# Designing a minibinder against a DUF86 domain-containing protein

The target was a DUF86 domain-containing protein from a Thermoproteota archaeon.

Target sequence: MLRVSCMTYEGSGNKKEKEVDIESLRGSVREVLSYASLVLSRSALNPFVLTRMESEIGLSMEAIRSILLKIDDLMTIVSKEGFTFEKISMEDISSWLPILKRFQIVLENLPSALGPYGDFEIFNLSLRAKKNLSDVVGFLEDLLKRSRRIH

Starting binder sequence: MEELEKMAKELEEVKEEFLEKLIEILEKYDDLEEMAEAVDEVSNELLKKLLEIYDKYLDEDDRFEGMKETFEFAEEVNKIIKESIKKKQQ

Predicted complex (target, then binder):
């Protein structure tokens, strides 16, 4: 039932596909949050995995909490009834982007970082998360560019 | 019993089962590599069960609250395991 291959190809780094409706953004953020929670909880439940993640990609318990809180902030804002894209402040974007980009690095290095603890299901979910995270980051970068051109 | 009370009971039962298994693993293994493999197995089993419970009881929009609770429990588990390893190394 998953349509990842088509969605991945359509969304993977083509900025010309910038028609993002609110429900598509909510879906993308929800997917990122869901996968982030899963992968990061997996790392936190086993300190041997966490130690490996810390040494391979610098993912500490504090970093995990920071990533989850920022993605939750984003999800909370986009999920409000009456949300419009103008309700995203430049301060919000500036605080989210570094954390989201850090999570991109986590996802890129996940197979190596998990090593023997990785499995097929986690890696497949990471591909969906990577696509959705790329869409969210691209959207926020576009908003930031437009705002900076005006100012 | 309301649906949220059913969920809380199922979550408590799964967490208690996991903690019992975890304590046994921490007591049984002196070799850290063997302990790590055993912990990984039971923690993956726990995570799968928790996700099934959240999927059963929570709407799509509410599932992150369940996942946040999972992460908070994971922080406690991490502390327990680290303290046990530290004690064994003294």
């Amino acid at each position: 039932m998953l349509r990842v291959s088509c969605m991945t190809y359509e969304g993977s780094g083509n900025k010309k596909e910038k028609e993002v409706d609110i429900e598509s953004l909510r879906g993308s953020v929800r997917e990122v949050l869901s996968y982030a929670s899963l992968v990061l909880s997996r790392s936190a439940l086993n300190p041997f995995v966490l130690t490996r993640m810390e040494s391979e990609i610098g993912l500490s318990m504090e970093a995990i909490r920071s990533i989850l809180l920022k993605i939750d902030d984003l999800m909370t804002i986009v999920s409000k009834e009456g949300f419009t894209f103008e309700k995203i402040s430049m301060e919000d974007i500036s605080s989210w982007l570094p954390i989201l980009k850090r999570f991109q690095i986590v996802l890129e290095n996940l197979p190596s970082a998990l090593g023997p603890y990785g499995d097929f299901e986690i890696f497949n979910l990471s591909l969906r998360a990577k696509k959705n995270l790329s869409d969210v980051v691209g959207f926020l970068e576009d908003l930031l560019k437009r705002s900076r051109r005006i100012h | 019993m309301e649906e949220l009370e059913k969920m809380a009971k199922e979550l408590e039962e799964v967490k208690e089962e996991f903690l019992e298994k975890l304590i046994e693993i921490l007591e049984k293994y002196d070799d850290l590599e063997e302990m790590a493999e055993a912990v990984d197995e039971v923690s993956n089993e726990l995570l799968k069960k928790l996700l099934e419970i959240y999927d059963k009881y929570l709407d799509e929009d509410d599932r992150f609250e369940g996942m946040k609770e999972t992460f908070e429990f994971a922080e406690e588990v991490n502390k327990i395991i680290k303290e046990s390893i530290k004690k064994k190394q003294q």

All structures and outcomes here were computed rather than measured, and real binding may differ.

## Contacts along helices 2 and 3

Consider first Thr70→Ile with Ile81→Val, which improved predicted binding. On binder helix 3, Thr70 had only grazed target Ser41, whereas isoleucine packed against target Leu45. Val81 kept the contact with target Pro47 and added Phe48. Both plausibly suited this nonpolar patch, though their contributions could not be separated. This candidate became the reference, the design to beat.

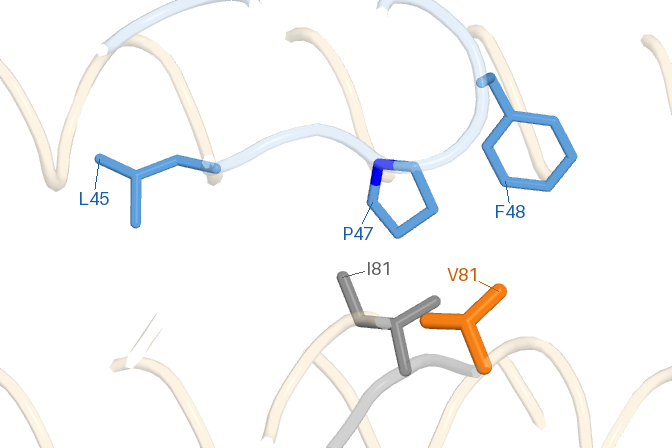
Ile81→Val near target Leu45, Pro47 and Phe48, with the old side chain gray, the new one orange and target residues blue. These views use one predicted model apiece and draw its polar contacts as dashes; the text follows the consensus of the predictions, so the two can differ.

Carrying Asp40→Tyr and Glu75→Lys, the next candidate was predicted to bind less well than the reference. On helix 2, Tyr40 traded aspartate's hydrogen bond to target Asn46 for broader packing and a hydrogen bond to the backbone of target Tyr117. Lys75 replaced a salt bridge to target Arg65 with two neighboring positive charges, a plausible cost. Neither substitution was kept.

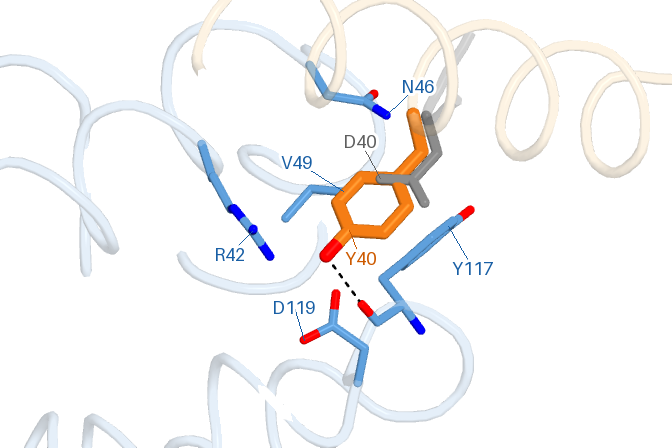
Asp40→Tyr beside target Arg42, Asn46, Val49, Tyr117 and Asp119.

The predicted outcome of Met67→Tyr was essentially no change. Both side chains lay against target Ser37, so the ring found no new partner, while binder Ser43 lost a hydrogen bond to the target backbone. The reference stood.

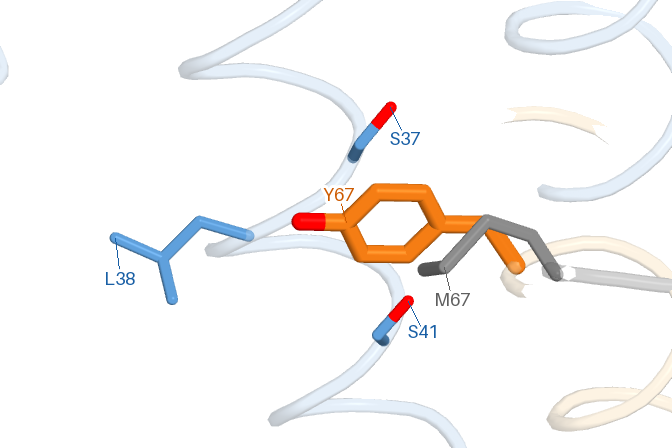
Met67→Tyr with target Ser37, Leu38 and Ser41.

## Around target Leu45 and Phe48

Consider Ala74→Val, which greatly worsened predicted binding. Alanine on helix 3 had nestled against target Ala44 and Leu45. Valine also reached target Ser41, but binder Ile70 lost Leu45 and other contacts shifted. The branched side chain probably crowded a tight site, and alanine stayed.

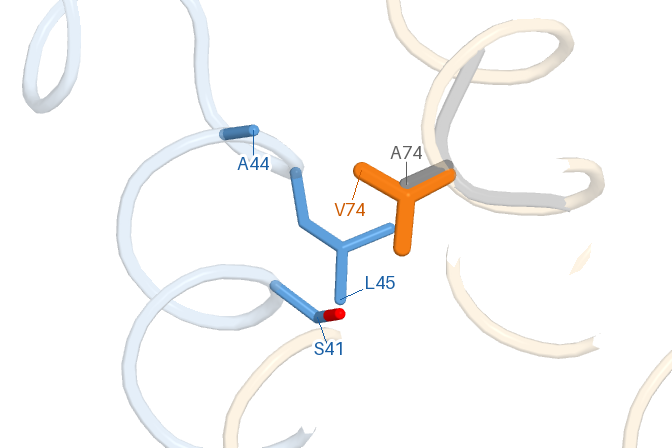
Ala74→Val near target Ser41, Ala44 and Leu45, with the old binder laid onto the new pose.

With Ala36→Met and Val39→Ile, the binder was heavily impaired in predicted binding. Both helix 2 positions still touched target Phe48, with Met36 adding target Tyr117 and Ile39 adding target Asn46. These extra contacts did not explain the loss, although either larger residue might have fitted poorly. The pair was dropped.

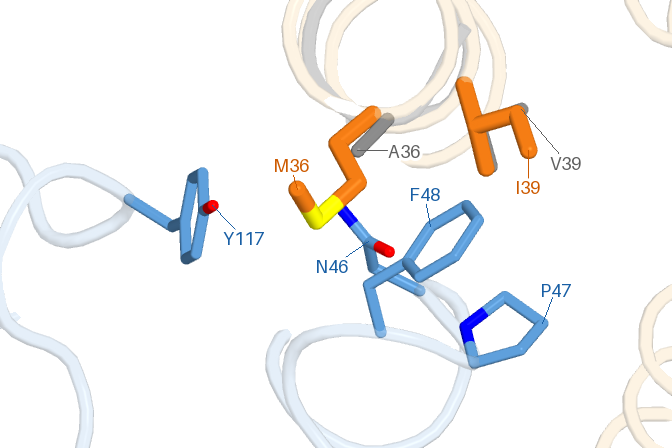
Ala36→Met and Val39→Ile around target Asn46, Pro47, Phe48 and Tyr117.

For Leu47→Gly, the computed result was a loss. Leucine on helix 2 had packed against target Ser41, Arg42 and Leu45, whereas glycine made only glancing contact with the last two. Removing the side chain likely sacrificed nonpolar packing, and glycine also tends to destabilize helices. Leucine was retained.

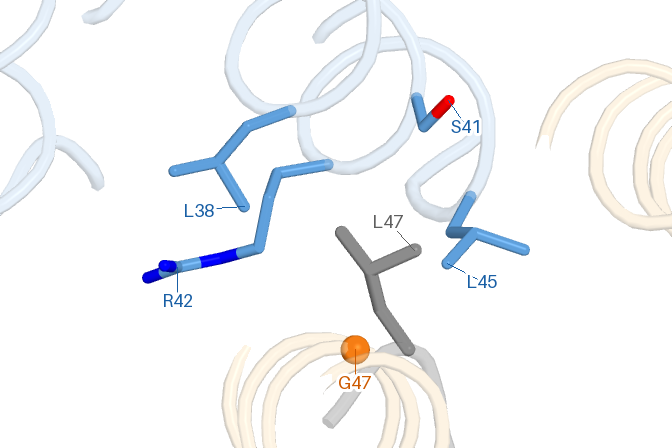
Leu47→Gly facing target Leu38, Ser41, Arg42 and Leu45.

## The face of helix 3 and its neighbors

Consider Met67→Tyr with Phe71→Leu, which strengthened predicted binding. Tyr67 now touched target Ser41 as well as Ser37. Leu71 kept target Ile64 and Leu68 but gave up phenylalanine's contacts with Ala44 and Met61. Since Tyr67 alone had been neutral, the gain pointed to Leu71 or to the pairing, perhaps because a smaller residue let the helix settle more comfortably. This candidate became the reference.

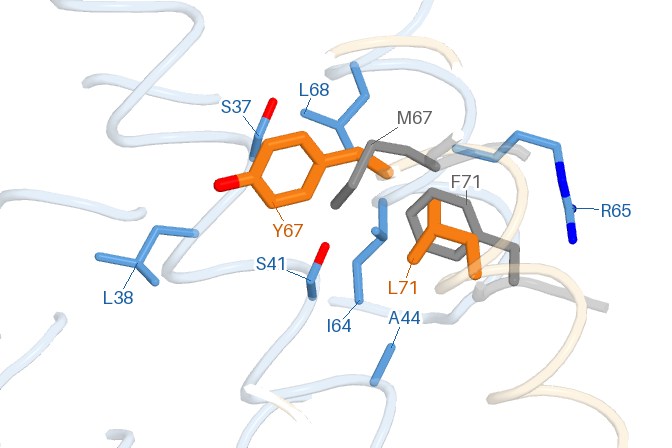
Phe71→Leu and Met67→Tyr among target Ser37, Leu38, Ser41, Ala44, Ile64, Arg65 and Leu68.

Carrying Phe64→Ile, the binder was about level with the reference in predicted binding. Isoleucine kept the contact with target Asp72 but lost target Leu33 and Leu68, while binder Lys68 gained packing against target Leu69. The ring thus seemed dispensable, but with no advantage gained, Phe64 remained.

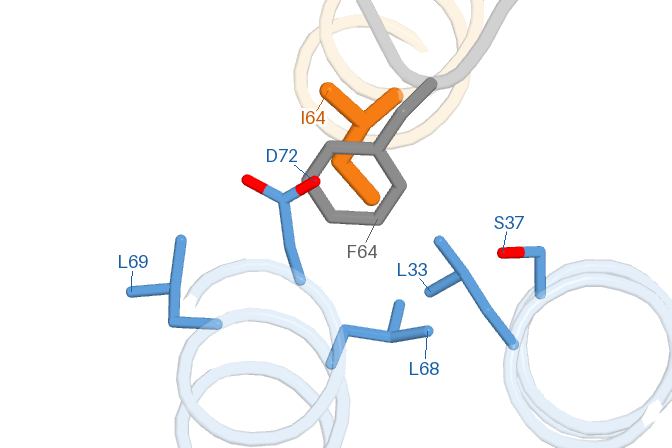
Phe64→Ile near target Leu33, Ser37, Leu68, Leu69 and Asp72.

Glu75→Lys with Val77→Tyr produced a loss in predicted engagement of the target. Glu75 had packed against target Met61 and paired with target Arg65, which lysine scarcely reached. Position 77 switched from target Pro47 to Leu45. A second setback involving Lys75 suggested that the salt bridge mattered, although Tyr77 could have contributed. Both were discarded.

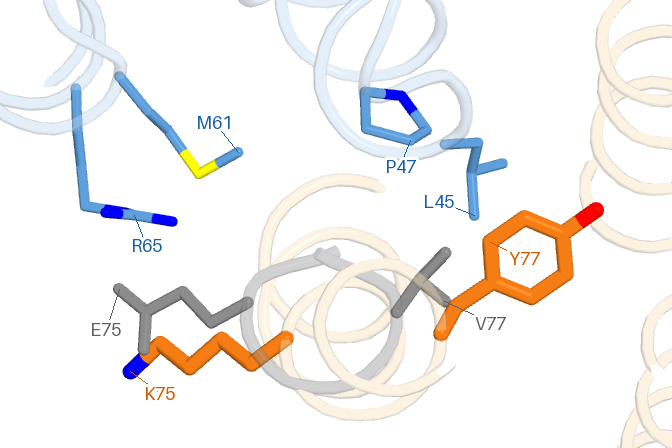
Glu75→Lys and Val77→Tyr with target Leu45, Pro47, Met61 and Arg65.

Consider Asp40→Tyr with Tyr67→Leu, which weakened predicted binding. Tyr40 again gave up the hydrogen bond to target Asn46, while bonding to target Arg42 and the Tyr117 backbone. Leu67 kept target Ser37 but exchanged Ser41 for target Leu68. Tyr40 had now appeared in two weaker candidates despite its extra contacts, though never alone, so its role remained uncertain. The reference was unchanged.

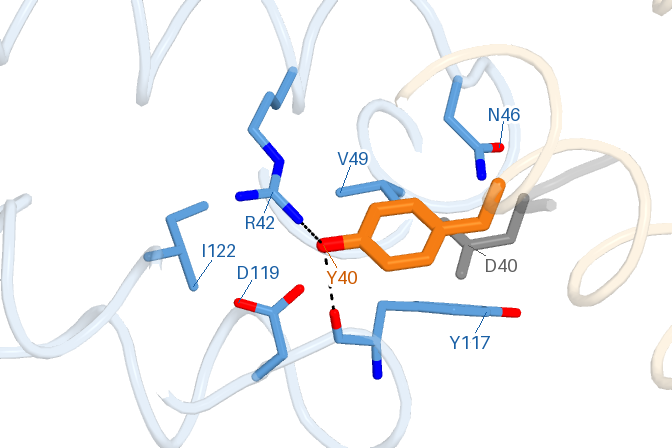
Asp40→Tyr among target Arg42, Asn46, Val49, Tyr117, Asp119 and Ile122.

## Beside target Asn46 and Leu69

Carrying Ser43→Thr, the binder was improved in predicted binding. Serine on helix 2 had merely brushed target Leu45 and Asn46, whereas threonine packed against both. Its extra methyl group probably filled a small gap while preserving the hydroxyl. Thr43 joined the reference.

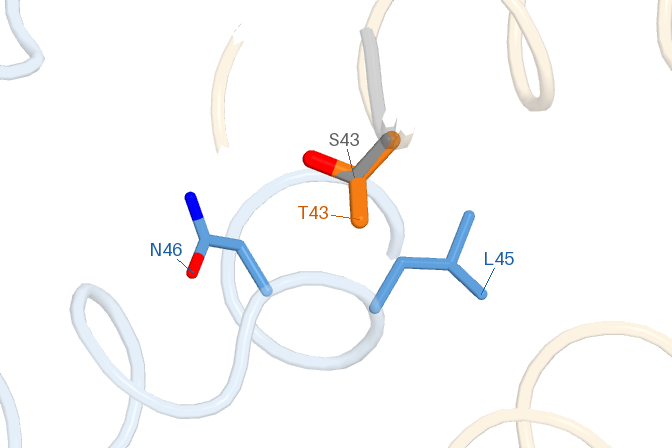
Ser43→Thr against target Leu45 and Asn46.

The modelled outcome of Lys68→Leu was an improvement. Lysine on helix 3 had hardly touched target Leu69, but leucine packed against it. A compact hydrophobic side chain likely suited that neighbor better than a flexible, charged one. This substitution was also carried forward.

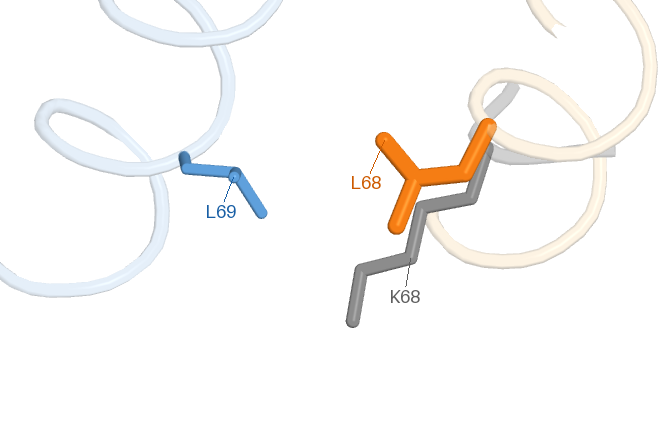
Lys68→Leu next to target Leu69.

## The central interface and the Phe48 patch

Consider Leu71→Tyr with Ala74→Met, which sharply worsened predicted binding. Leu71 had rested on target Ile64 and Arg65, and Ala74 on target Ala44 and Leu45. The candidate could not be placed reliably on the target, so its contacts were unknown. Crowding would fit the earlier results at both positions, but neither substitution could be singled out. Both were rejected.

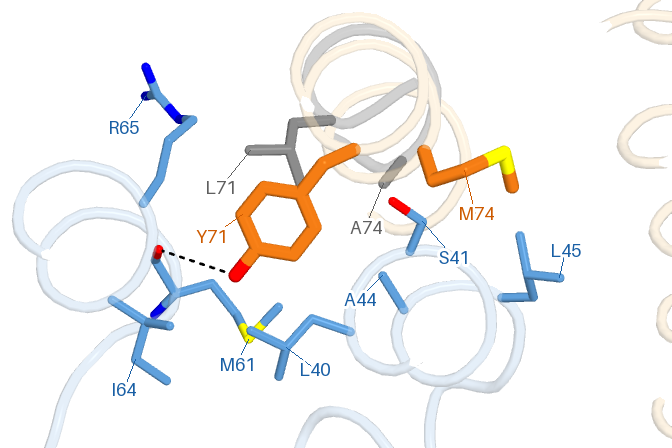
Leu71→Tyr and Ala74→Met with target Leu40, Ser41, Ala44, Leu45, Met61, Ile64 and Arg65.

With Val39→Ser, the binder was predicted to bind far less well than the reference. Serine still touched target Phe48, but a small polar group was presumably a poor partner for the ring. Binder Asn78 also lost its hydrogen bond to the backbone of target Ala44 and its packing against Pro47. Valine stayed.

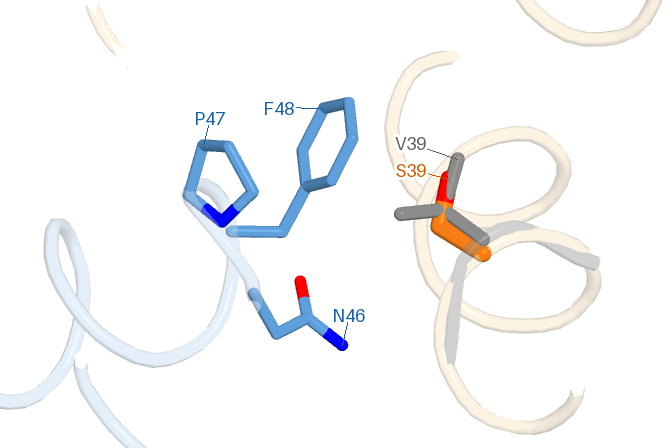
Val39→Ser near target Asn46, Pro47 and Phe48.

The computed effect of Leu47→Lys was a large loss. Lysine packed against target Arg42 as leucine had, but brought a positive charge to a positive neighbor. Binder Tyr67 also lost target Ser41, and Leu71 lost target Ile64. Together with the glycine result, this suggested a need for uncharged, nonpolar bulk, and leucine was kept.

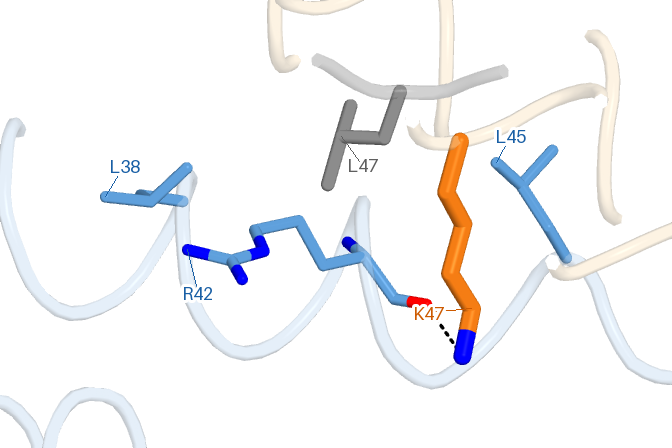
Leu47→Lys beside target Leu38, Arg42 and Leu45.

## What this target wants from a binder

The best design combined Ser43→Thr, Met67→Tyr, Lys68→Leu, Thr70→Ile, Phe71→Leu and Ile81→Val. It had a confidently modelled interface and was predicted to bind far better than the starting design.

Final binder sequence: MEELEKMAKELEEVKEEFLEKLIEILEKYDDLEEMAEAVDEVTNELLKKLLEIYDKYLDEDDRFEGYLEILEFAEEVNKIVKESIKKKQQ

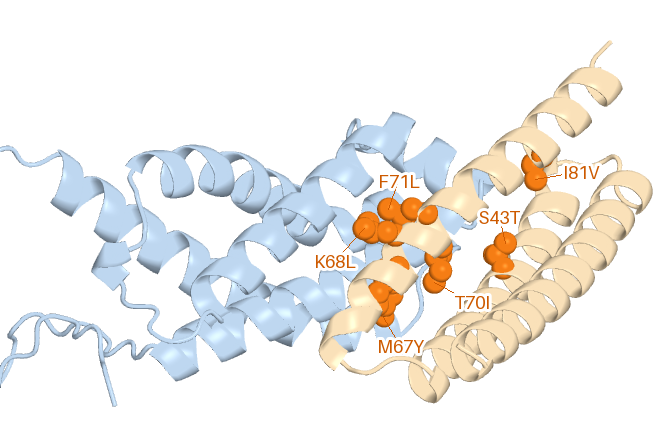
The final complex, with the target pale blue, the binder pale orange and side chains that differ from the start as orange spheres.

The predictions favored closely fitting, mostly nonpolar side chains on helices 2 and 3. Around target Leu45, they favored Thr43, Leu47, Ile70 and the small Ala74. Binder Val39 and Val81 suited target Phe48, Leu71 suited target Ile64, and binder Leu68 suited target Leu69. Support for Ile70, Leu71 and Val81 came from paired substitutions, while positions 64 and 67 each tolerated an alternative.

Among polar contacts, the favored designs kept binder Asp40 with target Asn46, Glu75 with target Arg65, and Asn78 with the backbone of target Ala44. The predictions argued against enlarging position 74, shrinking position 47 to glycine, putting serine at 39, or placing lysine beside the target's arginines. Added bulk at 36, 39, 40 or 77 was also suspect, though tested only in pairs. More contacts alone did not make a better predicted binder.